# Reading a minibinder interface on Lon protease

An arginine sat in a loop at one edge of this site on an arthropod Lon protease, beside a helix bearing both greasy and polar side chains. Against that surface lay an 86-residue helical minibinder.

Target sequence, possibly a single domain: MIESVLIPGKGEIKYTGKLGEVMQESIKAAYSYIRSNCLFFGIKPEKFQNNDIHLHVPEGAVPKDGPSAGSAVCTSIVSLMTNIPVNKNVAMTGEVTLRGRVLAIGGLREKLLAALRGSIKTVIIPSENEKDMQEIPASIKEGINVVFAKNIDEVMKVALMHPTTPIDGDDNQNSVPSSIENKDDTFPMSETLKH

Starting binder: MSFDDFYKKALKPKKYSDKQKKALKKLVKEALEEAKKDDDEFDAGRYLKLSQQFSPQLPPIIIQGALYLIINDGYDEEEVKKIIEQ

Predicted structure:
Amino acid sequence: MIESVLIPGKGEIKYTGKLGEVMQESIKAAYSYIRSNCLFFGIKPEKFQNNDIHLHVPEGAVPKDGPSAGSAVCTSIVSLMTNIPVNKNVAMTGEVTLRGRVLAIGGLREKLLAALRGSIKTVIIPSENEKDMQEIPASIKEGINVVFAKNIDEVMKVALMHPTTPIDGDDNQNSVPSSIENKDDTFPMSETLKH
Amino acid sequence: MSFDDFYKKALKPKKYSDKQKKALKKLVKEALEEAKKDDDEFDAGRYLKLSQQFSPQLPPIIIQGALYLIINDGYDEEEVKKIIEQ
């Protein structure tokens, strides 16, 4: 399980644990994708702007099949930023592209076996791997609920305990007249240092 | 709900100030340039930098929506203008 915490800051993502370069790139891509689409996930941009995210990836949490942690990192970031818990009965895998797509994985049989041994009830698999299910023994398939996903939003629907609520943006701060800005006169002054 | 459904619903044709029109034209132009680039050695910060570039000038929903439709969904300039402007 990836662990994460918010710390006041200036919109950076930091990590701990011994991570290879591929995993580091997966973390950066996931962060960029969630932040760039934060309104859809119900996260105000200011929450990213004013906080750093610290991720800790325990050694045992690194996926075996290369850089397939992207969907898990995305889910962890959304969970942290929305305070919606991740469903621990759900496992997920697959890299997430800049376009939010969940890429096909290798090692599907091994991942399903590991989930079965771990008593995981539901596994989210990239939709492109649906054809690979034909080669999976029925004894494995009977023990696990498999959900296919093409995009990260589909992953979130299953992986989070509750749905996120998108922010429509009908209030963009423009309607708060921080009178300073709506007035022609931006104060010579000092009253409040700022902001 | 899908990203497309969300952004299309949240982006409504609006009247923009002259400053906002200039920023929007630049945003659309830069997003189209980014959409043409390969994802080969994805620079994780490139998409985010583009999103942040317009933050003081345009509302976040406009920035995120235009970028998504162009870069992620492949909308061309006319398609995006049809949704955002008018």

All structures and effects described here came from prediction and may not reflect real binding. Each trial made one mutation in the template, meaning the best design up to that point.

## Around the target's L39

After I61->Y, the binder was predicted to bind more loosely. In binder helix 4, I61 had rested against the target's L39, whereas the tyrosine met target G169 instead. The larger ring probably fitted less well against the leucine.

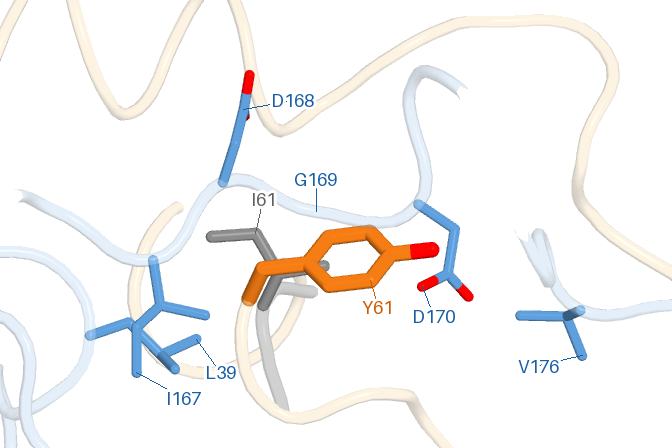
I61->Y near target L39 and G169, with the old side chain gray, the new one orange and target residues blue. The close-ups each come from a single predicted structure, whose polar contacts are dashed; the text goes by what most predictions agree on, which may be fewer bonds.

The modeled complex suggested that I61->K also loosened binding relative to the template. The lysine kept the L39 contact and hydrogen-bonded to the backbone of target D168. Binder K9 gained a salt bridge to D168, while binder F3 lost touch with target Y33. The polar gains apparently could not replace the fit of a branched hydrophobe, so I61 stayed.

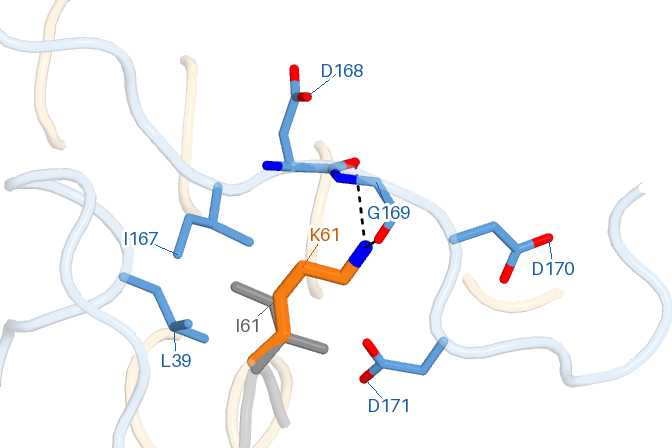
I61->K beside target L39, I167 and D168.

## The binder's aromatic side chains

In the prediction, Y7->K rendered the binder far less sticky toward the target. Y7, in binder helix 1, had hydrogen-bonded to target N37, and with lysine the complex could no longer be modeled reliably. Lysine can donate hydrogen bonds too, so the rigid ring may have mattered for positioning.

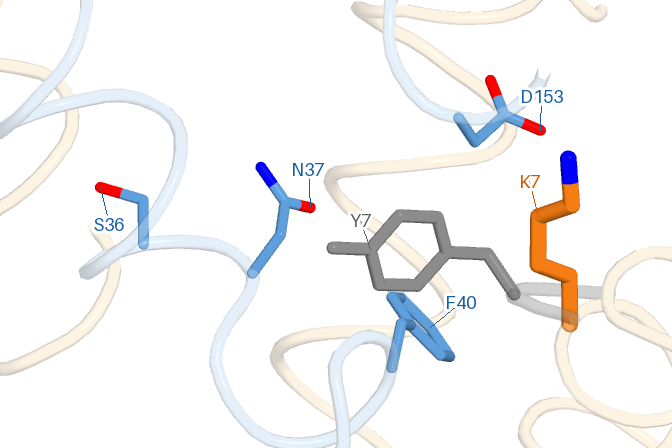
Y7->K near target S36, N37 and F40.

With Y47->Q, the predicted association deteriorated sharply. This tyrosine in binder helix 3 had lain against target S36, and the variant had no dependable docking arrangement. A flexible amide was presumably a poor substitute for a broad ring covering the target helix.

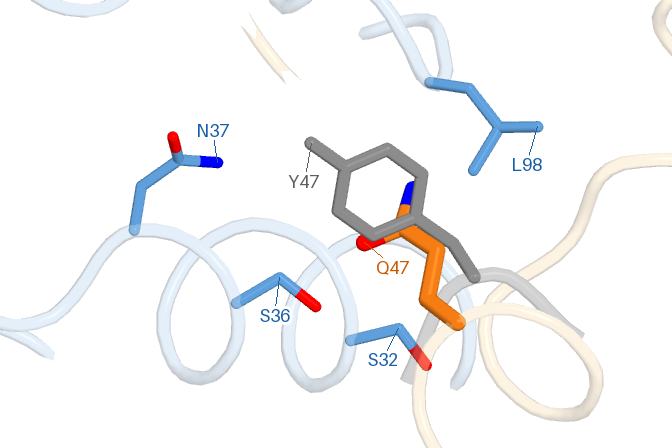
Y47->Q laid onto the earlier design's pose, near target S32, S36 and N37.

Where F42->T was made, computed affinity fell steeply. F42 had reached from a binder loop to target L98, and again the variant's placement was uncertain. Threonine likely offered too little nonpolar surface to cover that leucine. All three aromatics remained in the template.

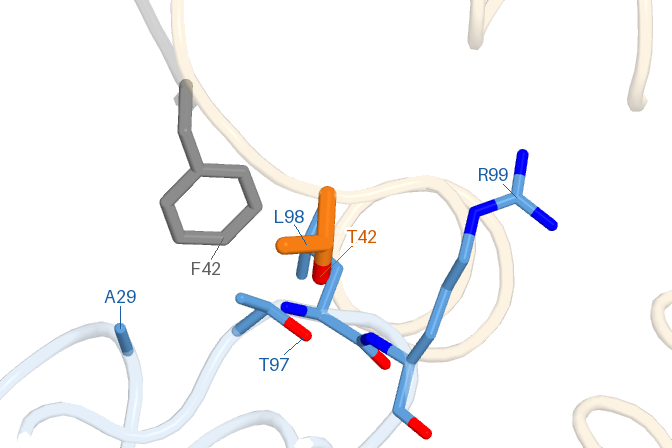
F42->T laid onto the earlier design's pose, near target T97, L98 and R99.

## The flanks, by the target's R99 and Y33

After E34->L, the binder was expected to bind more tightly. E34, in binder helix 2, had no consistent target contact, and the leucine only grazed target R99. The larger changes lay elsewhere: the backbone of binder A35 gained a hydrogen bond to R99, binder Y47 gained one to target N37, and binder S51 settled against target S36. Binder A44 lost its backbone bond to target S32.

The leucine's own contact explained little, so the benefit may have come from a subtle reseating of the helices. This variant became the template.

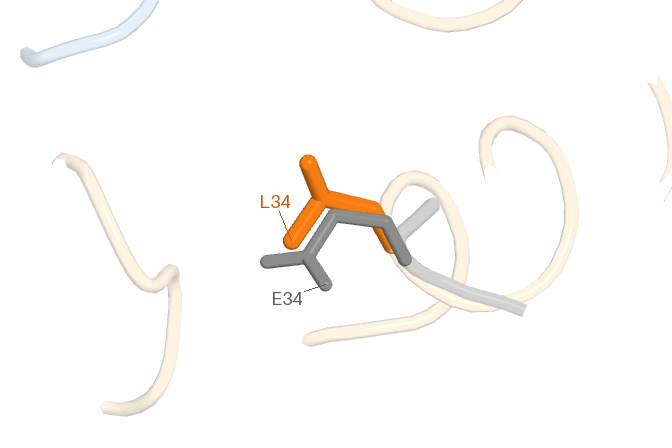
E34->L, with no target residue close enough to be drawn.

The modeled complex suggested that F3->Q, added to that template, tightened binding. F3, in binder helix 1, had contacted the target's Y33, N37, F40, F41, I152 and D153. Glutamine kept the F40 contact and formed hydrogen bonds to Y33 and N37. Farther off, binder A44 met target F187 and binder R46 met target D185, although binder D43 also came close to the like charge of D185.

The patch looked greasy, but its tyrosine hydroxyl and asparagine amide offered partners that phenylalanine could not hydrogen-bond with, which may explain the gain. The template now carried E34->L/F3->Q.

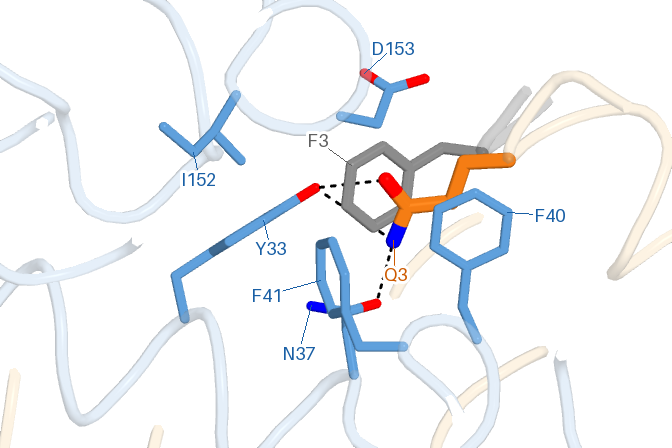
F3->Q among target Y33, N37, F40 and F41.

## Along the rim of the interface

In the model, K37->F left the binder about as sticky as before. This binder loop position hydrogen-bonded to target R99 through its backbone with either residue, which probably made the side chain unimportant. The template kept K37.

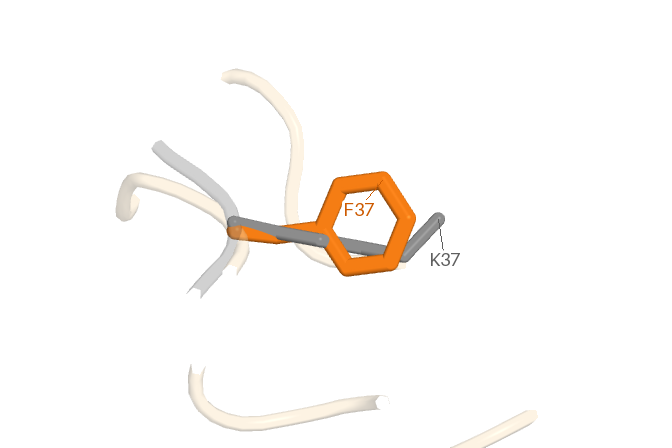
K37->F, with no target residue near enough to be shown.

With R46->P, the predicted association seemed to hold. The arginine in binder helix 3 had leaned on target D185, while proline had no regular partner. Binder A44 lost target F187 and binder Y47 lost target S32, but binder D43 moved clear of D185, binder A10 met target D168, and binder D39 hydrogen-bonded to target T97. These changes may have balanced out, and the mutation was not kept.

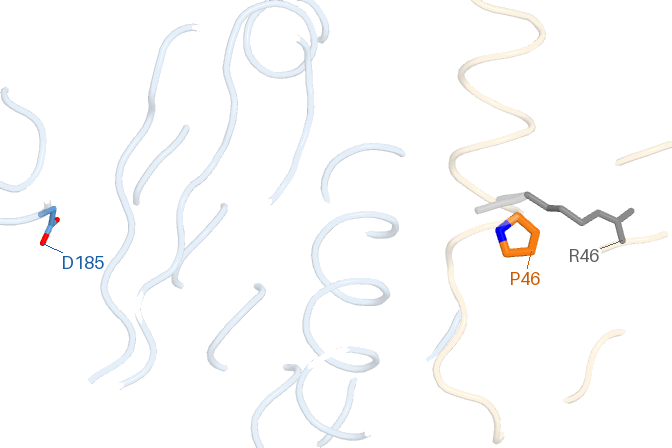
R46->P beside target D185.

Where I61->E was made, computed affinity slipped. Like the earlier tyrosine, glutamate traded target L39 for G169. Binder P60 picked up L39 and binder Y7 met target F40, but the binder's approaches to target D185 and F187 disappeared. With an aromatic, a base and an acid all faring worse, isoleucine's compact nonpolar shape looked best suited here.

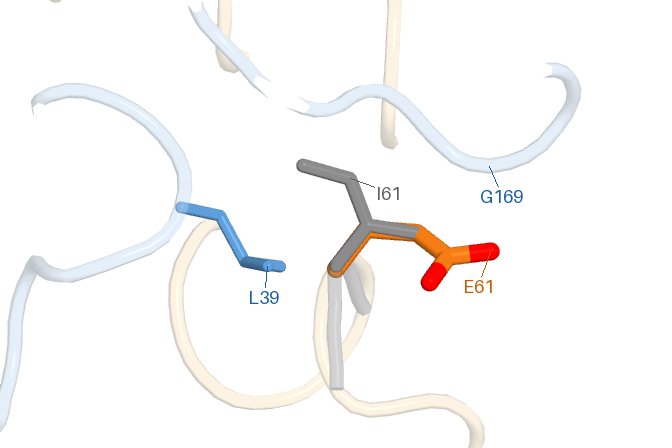
I61->E near target L39 and G169.

After I71->V, the binder was predicted to bind about as before. Both side chains rested on target R99 from binder helix 4, and the valine's backbone also hydrogen-bonded to it. A smaller hydrophobe evidently sufficed, but with no clear advantage the template kept I71.

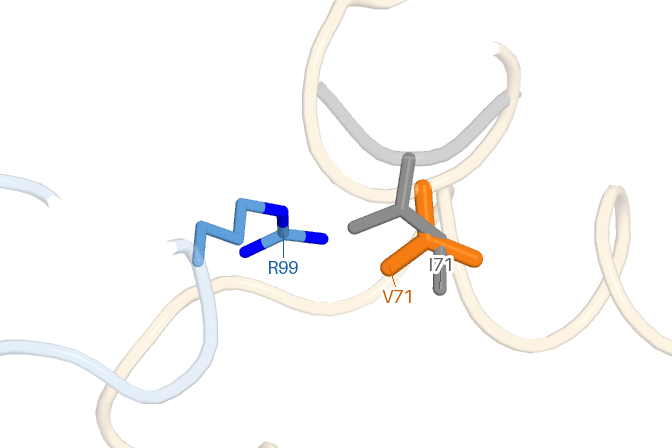
I71->V against target R99.

## The target's charged residues: R35, R99 and D153

The modeled complex suggested that L48->E greatly loosened binding. From binder helix 3, L48 had nestled among the target's Y31, R35, F187 and P188. Glutamate exchanged that packing for a salt bridge to R35, and the neighboring binder contacts with target D185 and F187 were lost too. An ion pair apparently could not repay the loss of nonpolar burial.

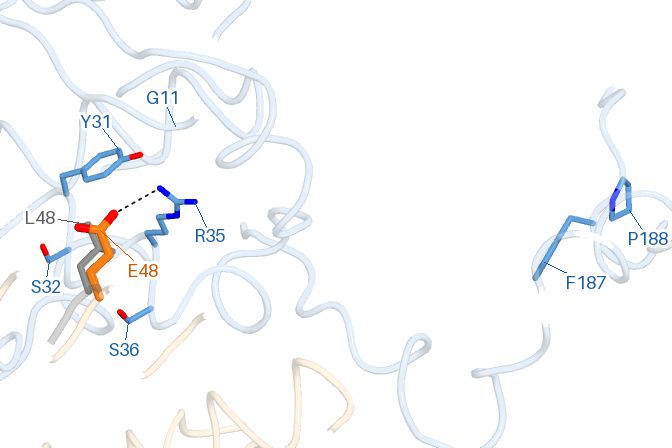
L48->E among target Y31, R35, F187 and P188.

In the prediction, I71->D made the binder less sticky. Aspartate still touched target R99 and added a salt bridge, but the binder shifted on the target, losing the A35 backbone bond to R99 and the A44 contact with target F187. Since valine had been tolerated, the likely problem was a charge that disturbed how the binder sat around the arginine. Neither acidic mutation entered the template.

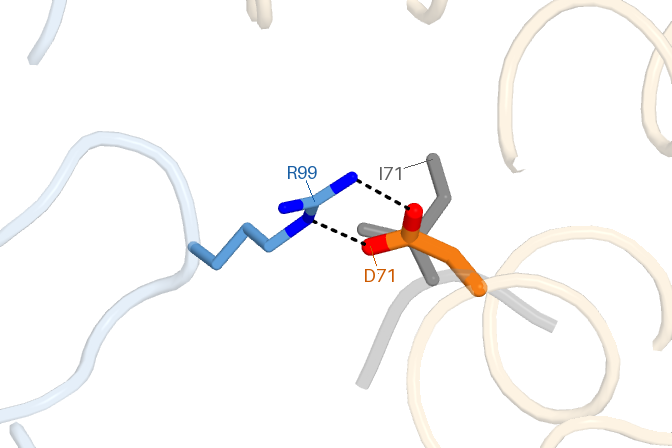
I71->D beside target R99.

With D39->E, the modeled association seemed to hold. The binder loop kept its salt bridge to target R99, and the longer side chain also reached target T97. Binder R46 gained a salt bridge to target D185, and binder K49 touched the same residue. These additions brought no clear benefit, perhaps because exposed contacts compete with water, and D39 stayed.

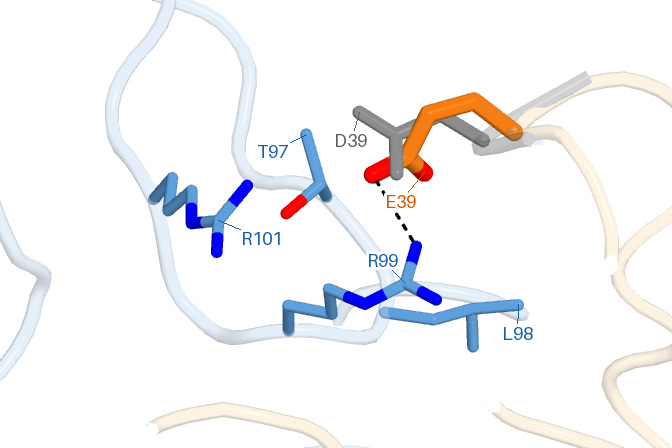
D39->E near target T97, R99 and R101.

Where Q3->E was made, predicted affinity dropped sharply. Glutamate kept the hydrogen bond to target Y33 and the contact with F40, but lost the bond to N37 and placed a negative charge near target D153. Binder R46, Y47 and L48 also lost contact with target D185, S32 and P188, respectively. The two side chains are nearly the same shape, so repulsion and the missing amide donor were the likely causes. Q3 remained.

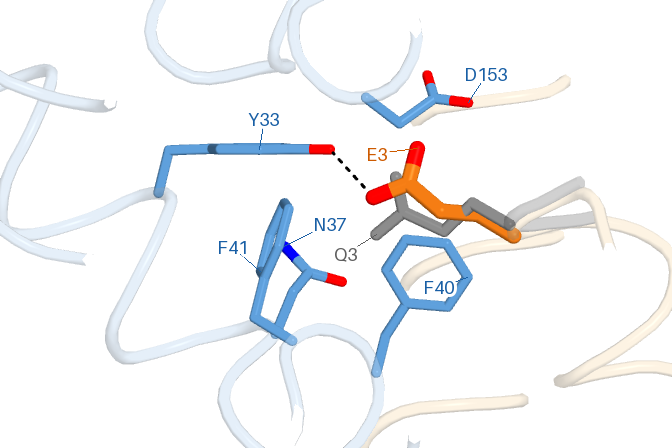
Q3->E near target Y33, N37 and D153.

After L48->Q, the binder was expected to bind far more loosely. Glutamine only brushed target S32 and R35, giving up the leucine's seat against target Y31, F187 and P188. The bond from binder A35 to target R99 and the contact of binder A44 with F187 went as well. Because a neutral amide fared poorly just as the acid had, the position seemed to need hydrophobic packing. L48 was retained.

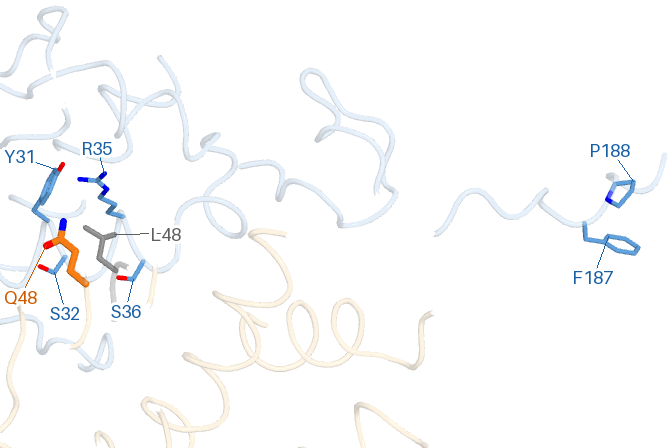
L48->Q among target Y31, S32, R35 and F187.

## The whole interface

The best design overall was the starting binder with F3->Q/E34->L. It was predicted to bind far better than the start, with a confidently modeled interface.

Its sequence: MSQDDFYKKALKPKKYSDKQKKALKKLVKEALELAKKDDDEFDAGRYLKLSQQFSPQLPPIIIQGALYLIINDGYDEEEVKKIIEQ

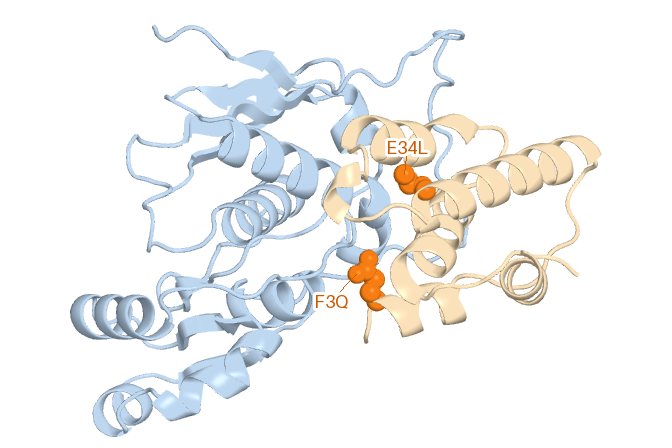
The whole final complex, with the target pale blue, the binder pale orange and the side chains that differ from the start as orange spheres.

## What the predictions favored for this target

The predictions favored a binder that covered the target helix from Y31 to F40 and reached the L98 and R99 loop. That meant aromatics at binder Y7, Y47 and F42, facing target N37, S36 and L98, respectively. It also meant aliphatic side chains at binder L48, against target Y31, R35 and F187, and at binder I61, against target L39. Binder F6 and Q64 contacted the L39 region too, but were never varied.

At binder position 3, the preferred side chain was a neutral amide able to hydrogen-bond with target Y33 and N37. Around target R99, the models favored leucine over glutamate at binder position 34, probably indirectly, and accepted isoleucine or valine at 71 and either acid at 39. Binder positions 37 and 46 tolerated the very different side chains tried there.

The changes to avoid were stripping those aromatic rings, putting an acid near target D153, and making binder positions 48, 61 or 71 polar or charged. Even when such a swap added a salt bridge, the predictions preferred the original hydrophobe.